# Tuning a minibinder against the probable Fe(2+)-trafficking protein

The target is the probable Fe(2+)-trafficking protein.

Target sequence: MTKVFCKKYHQELDAIPFQPLPGELGKKIHNEISNKAWQAWLAHQTILINEYRLNLIEPKAKEFLKEEMYKFLFEGKEEKPEQFSEI

Starting binder: MDEETIDIIITAIEIVLYIAQYFLWALMDDDDDDDDLSDEEKERAAERALRMQEDALEAFRKFARLKKKKD

Here is the predicted structure of the unmutated complex.
Amino acid sequence: MTKVFCKKYHQELDAIPFQPLPGELGKKIHNEISNKAWQAWLAHQTILINEYRLNLIEPKAKEFLKEEMYKFLFEGKEEKPEQFSEI
Amino acid sequence: MDEETIDIIITAIEIVLYIAQYFLWALMDDDDDDDDLSDEEKERAAERALRMQEDALEAFRKFARLKKKKD
């Protein structure tokens, strides 16, 4: 029932119930990102893993996913990829 | 189906997603070879956690659509 001002959607929305990741990045996400935005990232994460066939044990897979997560949540990389994602 | 029942199901799915995420990140973040798990066991655990996440996301989309339609 906690609300946060979601930086991805620019409005007050339901917060993530628990800190989603350990460390400073996890605290930032918990404070600044809504549960809705986090669920959207989880769906995107699954797509990335399948598209790139990532081996989740490899350190480079972890680094790739961290970079993509930050970009997706905070950088607002033009969130209308309809021209390229609709096949 | 009641709105309360749909809300309970959605909450349960969210808990599963958090558990899967913590497990996946713990496996990727823990480079300690002195753990009880071998590399092969870590790979199988990661695959199971990913499958759980995929199933939970699919279920979440289904029940979220049902909640919108009932309103």

Nothing here comes from a binding experiment; all structures and outcomes are predictions.

## Candidate 1: Ala26 to Lys

Modelling Ala26 to Lys suggests better binding, and the mutation is kept. Neither side chain makes a steady target contact from this spot on the binder's first helix. New contacts appear elsewhere: binder Gln21 meets target Trp38, binder Trp25 meets target Met69, and binder Ala46 meets target Leu56. The benefit may therefore be indirect, through a small change in how the binder sits.

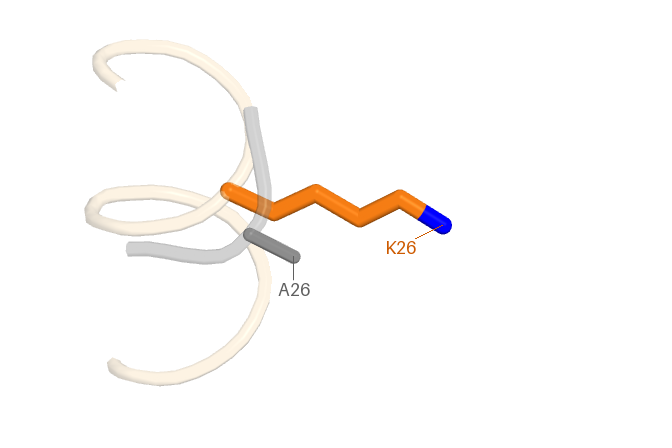
Ala26 to Lys, with the old side chain gray and the new one orange; target residues, blue in close-ups, are too distant to appear here. Dashes in these pictures mark polar contacts in a single prediction; the text goes by what most predictions agree on, which may be fewer bonds.

## Candidate 2: Gln53 to Thr

The Gln53 to Thr variant is predicted to bind about as tightly as the best design so far, so Gln53 stays. From the binder's second helix, the glutamine hydrogen-bonds to target Gln45, Thr46 and the backbone of Leu42. The shorter threonine only grazes target Leu42 and Thr46. Those hydrogen bonds seem to add little, perhaps because water can replace them.

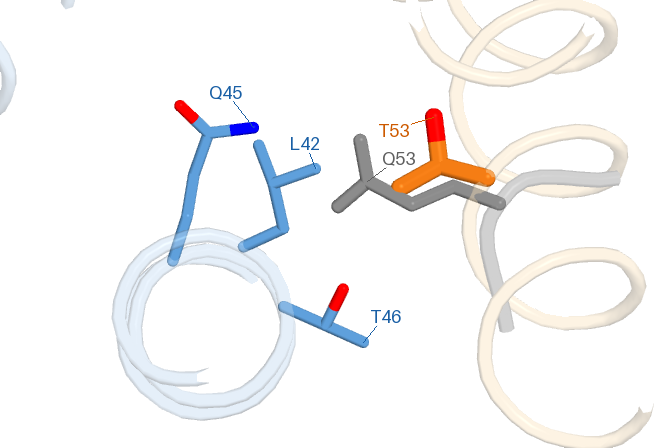
Gln53 to Thr, with target Leu42, Gln45 and Thr46.

## Candidate 3: Asp31 to Val, Lys42 to Gly, Ala46 to Ile and Phe60 to Lys

If Asp31 to Val, Lys42 to Gly, Ala46 to Ile and Phe60 to Lys go in together, the result is expected to outperform the best design so far. All four are carried forward.

On the first helix, Val31 rests against target Ile57, where the aspartate has no steady partner. On the second, position 42 only brushes target Ile57 either way, and Ile46 offers target Leu56 a larger nonpolar side chain than alanine. Lys60 replaces the phenylalanine's packing against target Gln39 with a hydrogen bond. Some contacts elsewhere fade, including that of binder Leu17 with target Leu42. Better matching of greasy and polar surfaces is a plausible reason, but no single mutation can take the credit.

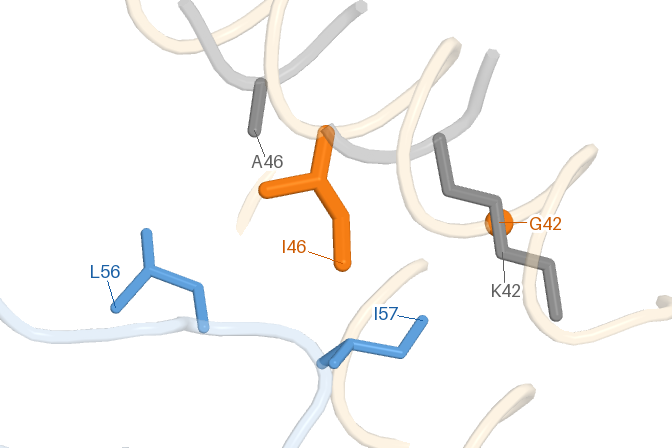
Ala46 to Ile and Lys42 to Gly, with target Leu56 and Ile57.

## Candidate 4: Met28 to Tyr

Predicted affinity goes down with Met28 to Tyr, so the methionine stays. From the first helix, it reaches both Leu56 and Lys62 of the target, whereas tyrosine keeps only Lys62. Binder Trp25 also loses its hydrogen bond to target Gln45 and its contact with target Lys62, and binder Glu14 loses its bond to target Asn35. The rigid ring probably fits poorly where a flexible chain can settle.

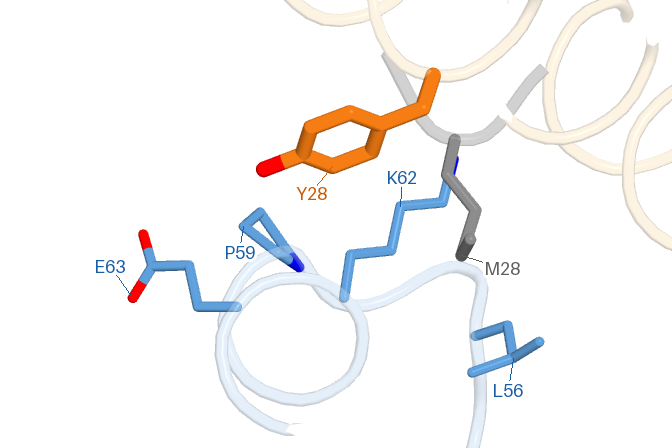
Met28 to Tyr, with target Leu56, Pro59, Lys62 and Glu63.

## Candidate 5: Gln21 to Asn

The Gln21 to Asn mutation enhances predicted affinity and is adopted. Both amides lie against target Leu42 and hydrogen-bond to target Gln45 from the first helix. Asparagine gives up the contact with target Trp38, while neighbouring binder Tyr22 gains one with target Pro20. A side chain shorter by one carbon may let the helix settle against that target loop without sacrificing the hydrogen bond.

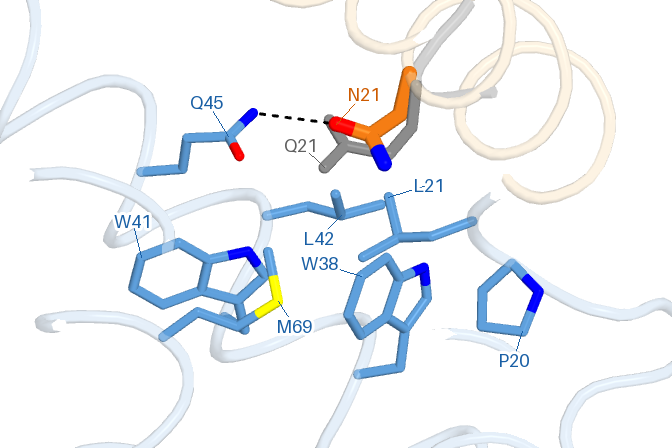
Gln21 to Asn, with target residues including Pro20, Trp38, Leu42 and Gln45.

## Candidate 6: Ile15 to Asn

The computed effect of Ile15 to Asn on binding is favorable, and it joins the design. The isoleucine, on the first helix, has no steady target contact, and the asparagine only skims target Phe18. So faint a contact does not really explain the gain.

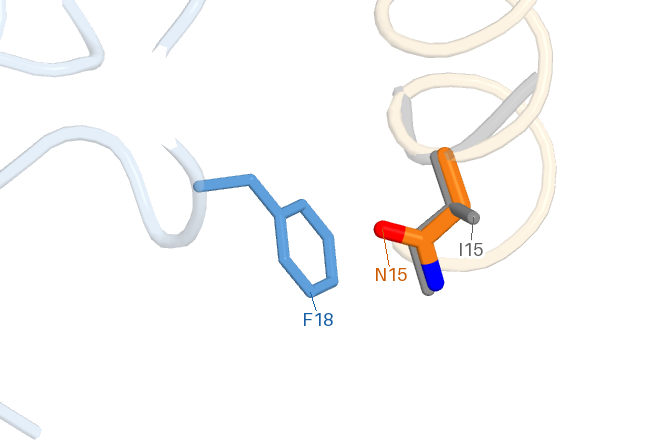
Ile15 to Asn, with target Phe18.

## Candidate 7: Phe23 to Ala

Modelling Phe23 to Ala suggests essentially unchanged binding, and Phe23 is retained. Neither residue engages the target steadily from this first-helix position, which probably explains why a whole aromatic ring can go with so little effect.

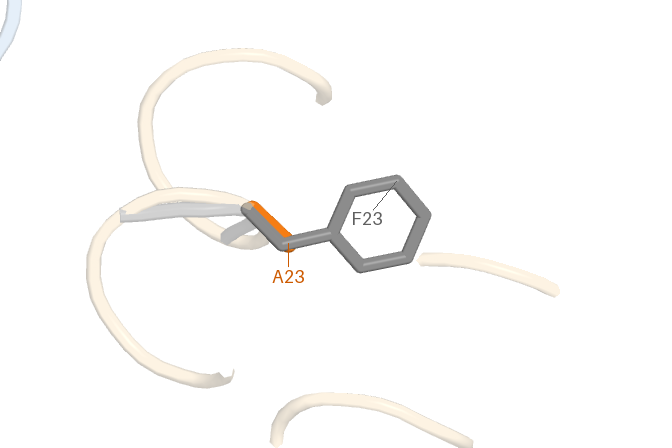
Phe23 to Ala, with no target residue near enough to draw.

## Candidate 8: Tyr18 to Glu

The Tyr18 to Glu variant is predicted to bind more tightly than the best design so far, and replaces it. The tyrosine, on the first helix, covers target Ile16, Pro17, Phe18 and Trp38 and hydrogen-bonds to target Asn35. Glutamate keeps the Phe18 and Trp38 contacts and bonds to target Gln39 instead.

Binder Glu14 also gains a backbone hydrogen bond with target Gln39, and binder Ile19 picks up target Phe18. The polar network around Gln39, helped by that new packing, appears to outweigh the lost aromatic surface.

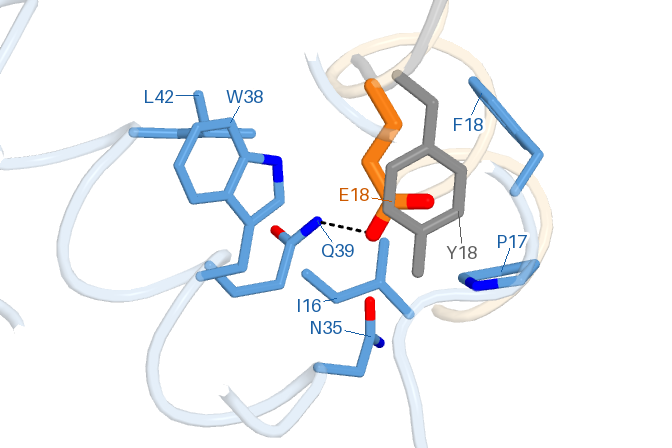
Tyr18 to Glu, with target residues including Phe18, Asn35, Trp38 and Gln39.

## Candidate 9: Leu17 to Phe, Tyr22 to Phe, Trp25 to Glu and Met28 to Arg

If Leu17 to Phe, Tyr22 to Phe, Trp25 to Glu and Met28 to Arg are combined, the best design so far remains the better predicted binder by a wide margin. None is kept.

The variant cannot be placed reliably on the target, so only the old contacts of these first-helix residues are informative. Leu17 lightly touches target Gln39 and Leu42, and Tyr22 lies along the target loop from Gln19 to Pro22. Trp25 nestles among target Leu21, Lys62, Leu65, Lys66 and Met69 and bonds to target Gln45, while Met28 meets target Leu56 and Lys62. Putting charges at the largely nonpolar contacts of binder positions 25 and 28 is a likely problem, though the four effects cannot be separated.

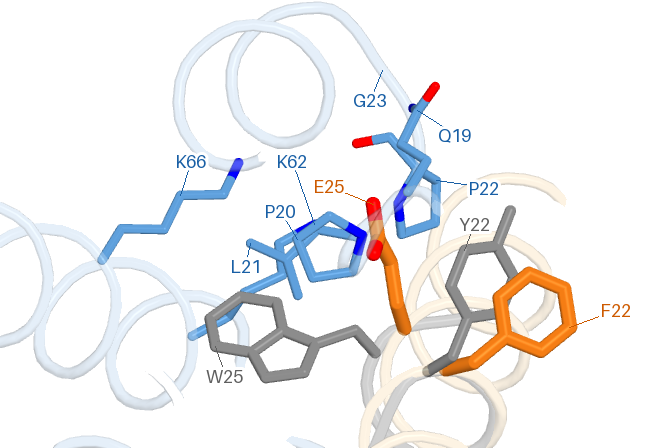
Trp25 to Glu and Tyr22 to Phe, laid onto the earlier design's pose, with target Gln19 through Gly23, Lys62 and Lys66.

## Candidate 10: Trp25 to Thr and Glu54 to Ser

Predicted affinity drops with Trp25 to Thr plus Glu54 to Ser, and both are discarded. Of the tryptophan's broad set of partners, threonine reaches only target Leu21, and the bond to target Gln45 disappears. On the second helix, serine loses the glutamate's hydrogen bond to target Asn50. Vacating the tryptophan's site looks like the larger cost, but neither mutation is tested alone.

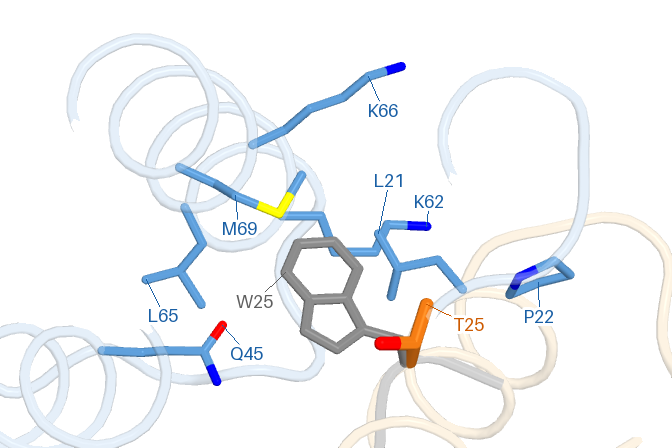
Trp25 to Thr, with target residues including Leu21, Gln45, Lys62, Leu65, Lys66 and Met69.

## Candidate 11: Leu50 to Ile

The Leu50 to Ile mutation is about neutral for predicted affinity, so leucine stays. From the second helix, leucine contacts target Ile49 and Leu56, while isoleucine reaches only Leu56. Either nonpolar shape seems adequate here.

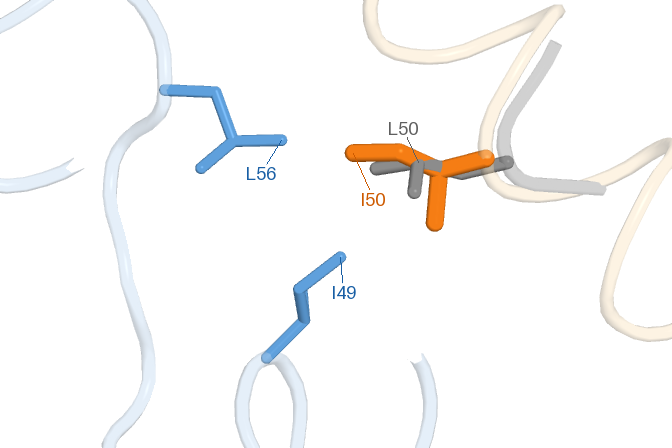
Leu50 to Ile, with target Ile49 and Leu56.

## Candidate 12: Leu57 to Lys

Leu57 to Lys has an unfavorable computed effect on binding and is dropped. The leucine, on the second helix, sits against target Ala43 and Thr46. Lysine trades that packing for a hydrogen bond to Thr46, and binder Glu14 gains one to target Asn35. The methyl groups of this small target patch probably suit a nonpolar cover better than a charged one.

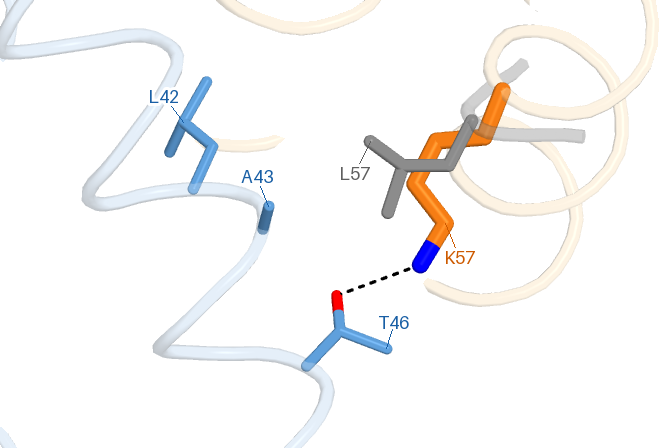
Leu57 to Lys, with target Leu42, Ala43 and Thr46.

## Candidate 13: Asp30 to Ala and Asp71 to Gln

Modelling Asp30 to Ala with Asp71 to Gln suggests better binding, and both are kept. Position 30 lies in the first helix and position 71 at the binder's C-terminus. Neither has a steady target contact before or after, so contacts do not explain the result. Reduced negative charge or alanine's preference for helices might contribute.

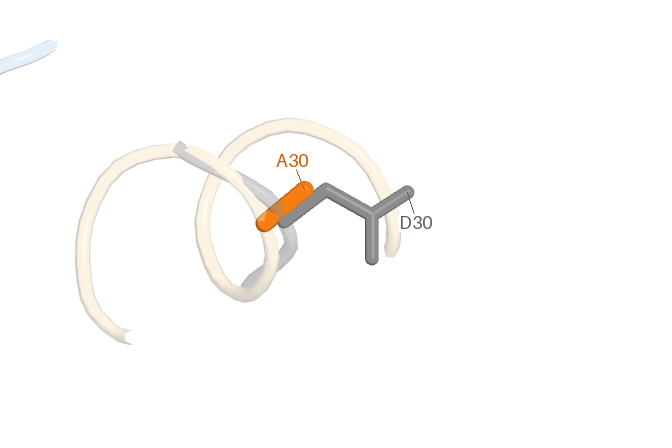
Asp30 to Ala, with no target residue close enough to show.

## Candidate 14: Asn21 to Ile

The Asn21 to Ile variant is predicted to bind far less tightly than the best design so far, and Asn21 stays. Isoleucine keeps the contact with target Leu42 and adds target Trp38, but its side chain cannot hydrogen-bond to target Gln45. Binder Trp25 loses its own bond to Gln45, and binder Glu14 loses its backbone bond with target Gln39.

Binder Gln53 gains a bond to target Gln45, evidently without making up the difference. Taken with the earlier glutamine, this suggests that binder position 21 needs a polar partner for Gln45, preferably a short one.

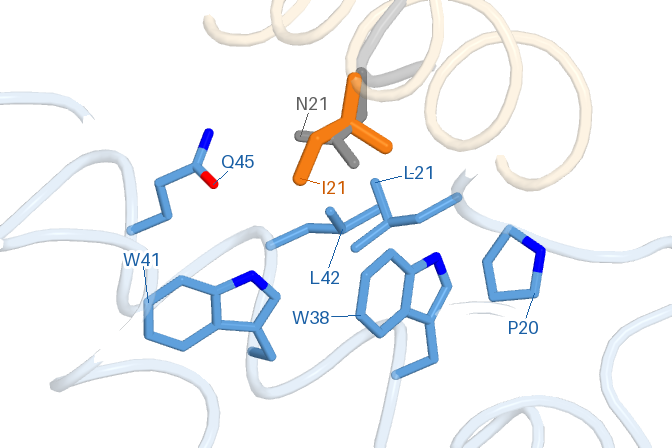
Asn21 to Ile, with target residues including Trp38, Leu42 and Gln45.

## Candidate 15: Leu24 to Met

If Leu24 to Met goes in, the variant is expected to roughly match the best design so far, so Leu24 remains. The leucine presses against target Leu56 from the first helix, whereas methionine makes only glancing contact with target Gln45, Ile49 and Leu56. Binder Glu54 gains contacts with target Thr46 and Asn50, while binder Leu50 loses target Leu56 and binder Glu14 loses its backbone bond with target Gln39. The gains and losses may simply cancel.

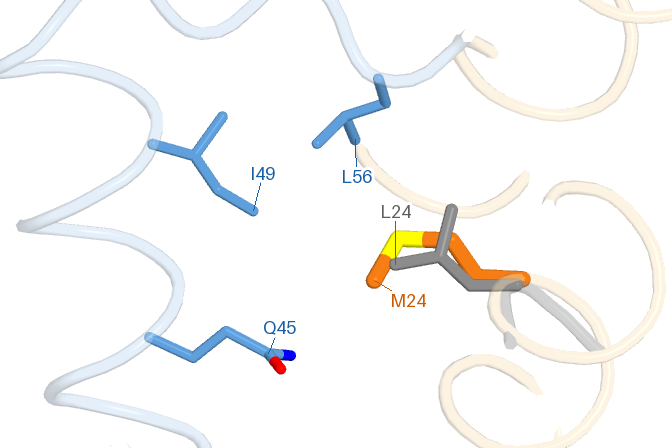
Leu24 to Met, with target Gln45, Ile49 and Leu56.

## Candidate 16: Glu14 to Leu

Predicted affinity falls with Glu14 to Leu, and the glutamate is retained. Leucine still lies against target Gln39 from the first helix, but the backbone hydrogen bond goes, as does the bond from binder Lys60 to the same residue. New packing of binder Leu17 with target Leu42 and binder Glu18 with target Pro17 apparently cannot offset the thinner polar network.

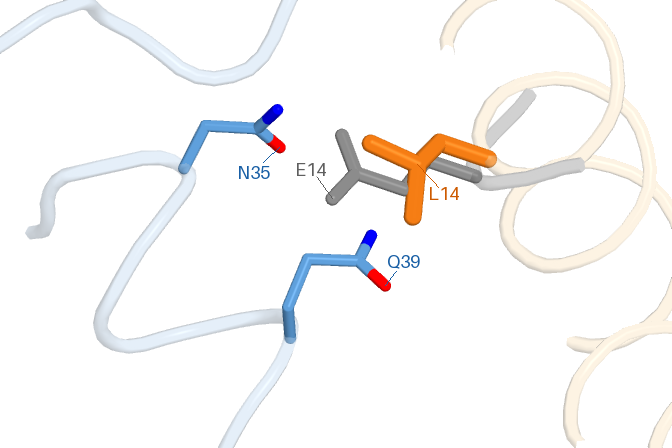
Glu14 to Leu, with target Asn35 and Gln39.

## The final design

Candidate 13 is the overall best, with far better predicted binding than the start and a confidently modelled interface. It carries Ile15 to Asn, Tyr18 to Glu, Gln21 to Asn, Ala26 to Lys, Asp30 to Ala, Asp31 to Val, Lys42 to Gly, Ala46 to Ile, Phe60 to Lys and Asp71 to Gln.

Final sequence: MDEETIDIIITAIENVLEIANYFLWKLMDAVDDDDDLSDEEGERAIERALRMQEDALEAKRKFARLKKKKQ

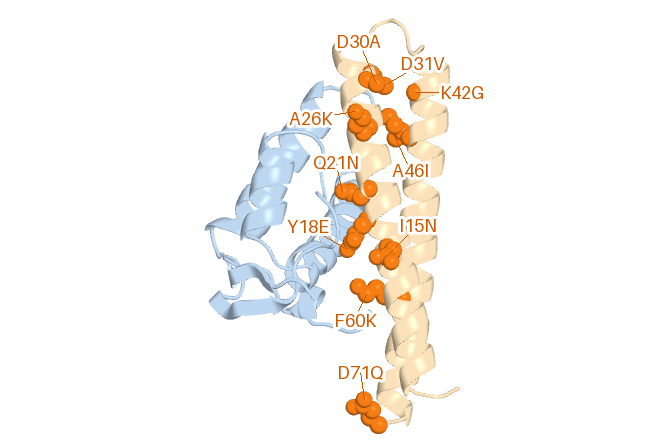
The final complex, with the target pale blue, the binder pale orange and side chains that differ from the start as orange spheres.

## What this target wants from a binder

The predictions favor a first helix that carries most of the interface. At its center is a large aromatic, binder Trp25, lodged among target Leu21, Lys62, Leu65, Lys66 and Met69, with binder Tyr22 covering the target's Pro20 to Pro22 loop.

They also favor polar partners for the target's Gln45 and Gln39. Gln45 bonds to binder Trp25 and does best with a short amide at binder position 21. Gln39 is served by binder Glu14, Glu18 and Lys60.

Nonpolar side chains suit the remaining patches: binder Leu24, Met28, Ile46 and Leu50 around target Leu56, binder Val31 on target Ile57, and binder Leu57 over target Ala43 and Thr46. Binder Asp29 and Asp32 add modelled salt bridges to target Lys62, though neither is tested by mutation.

On the binder, the predictions argue against greasy replacements at positions 14 and 21, a bulky ring at 28 and lysine at 57. Replacing Trp25 with a small or charged residue also looks risky, although that evidence comes only from combined mutations.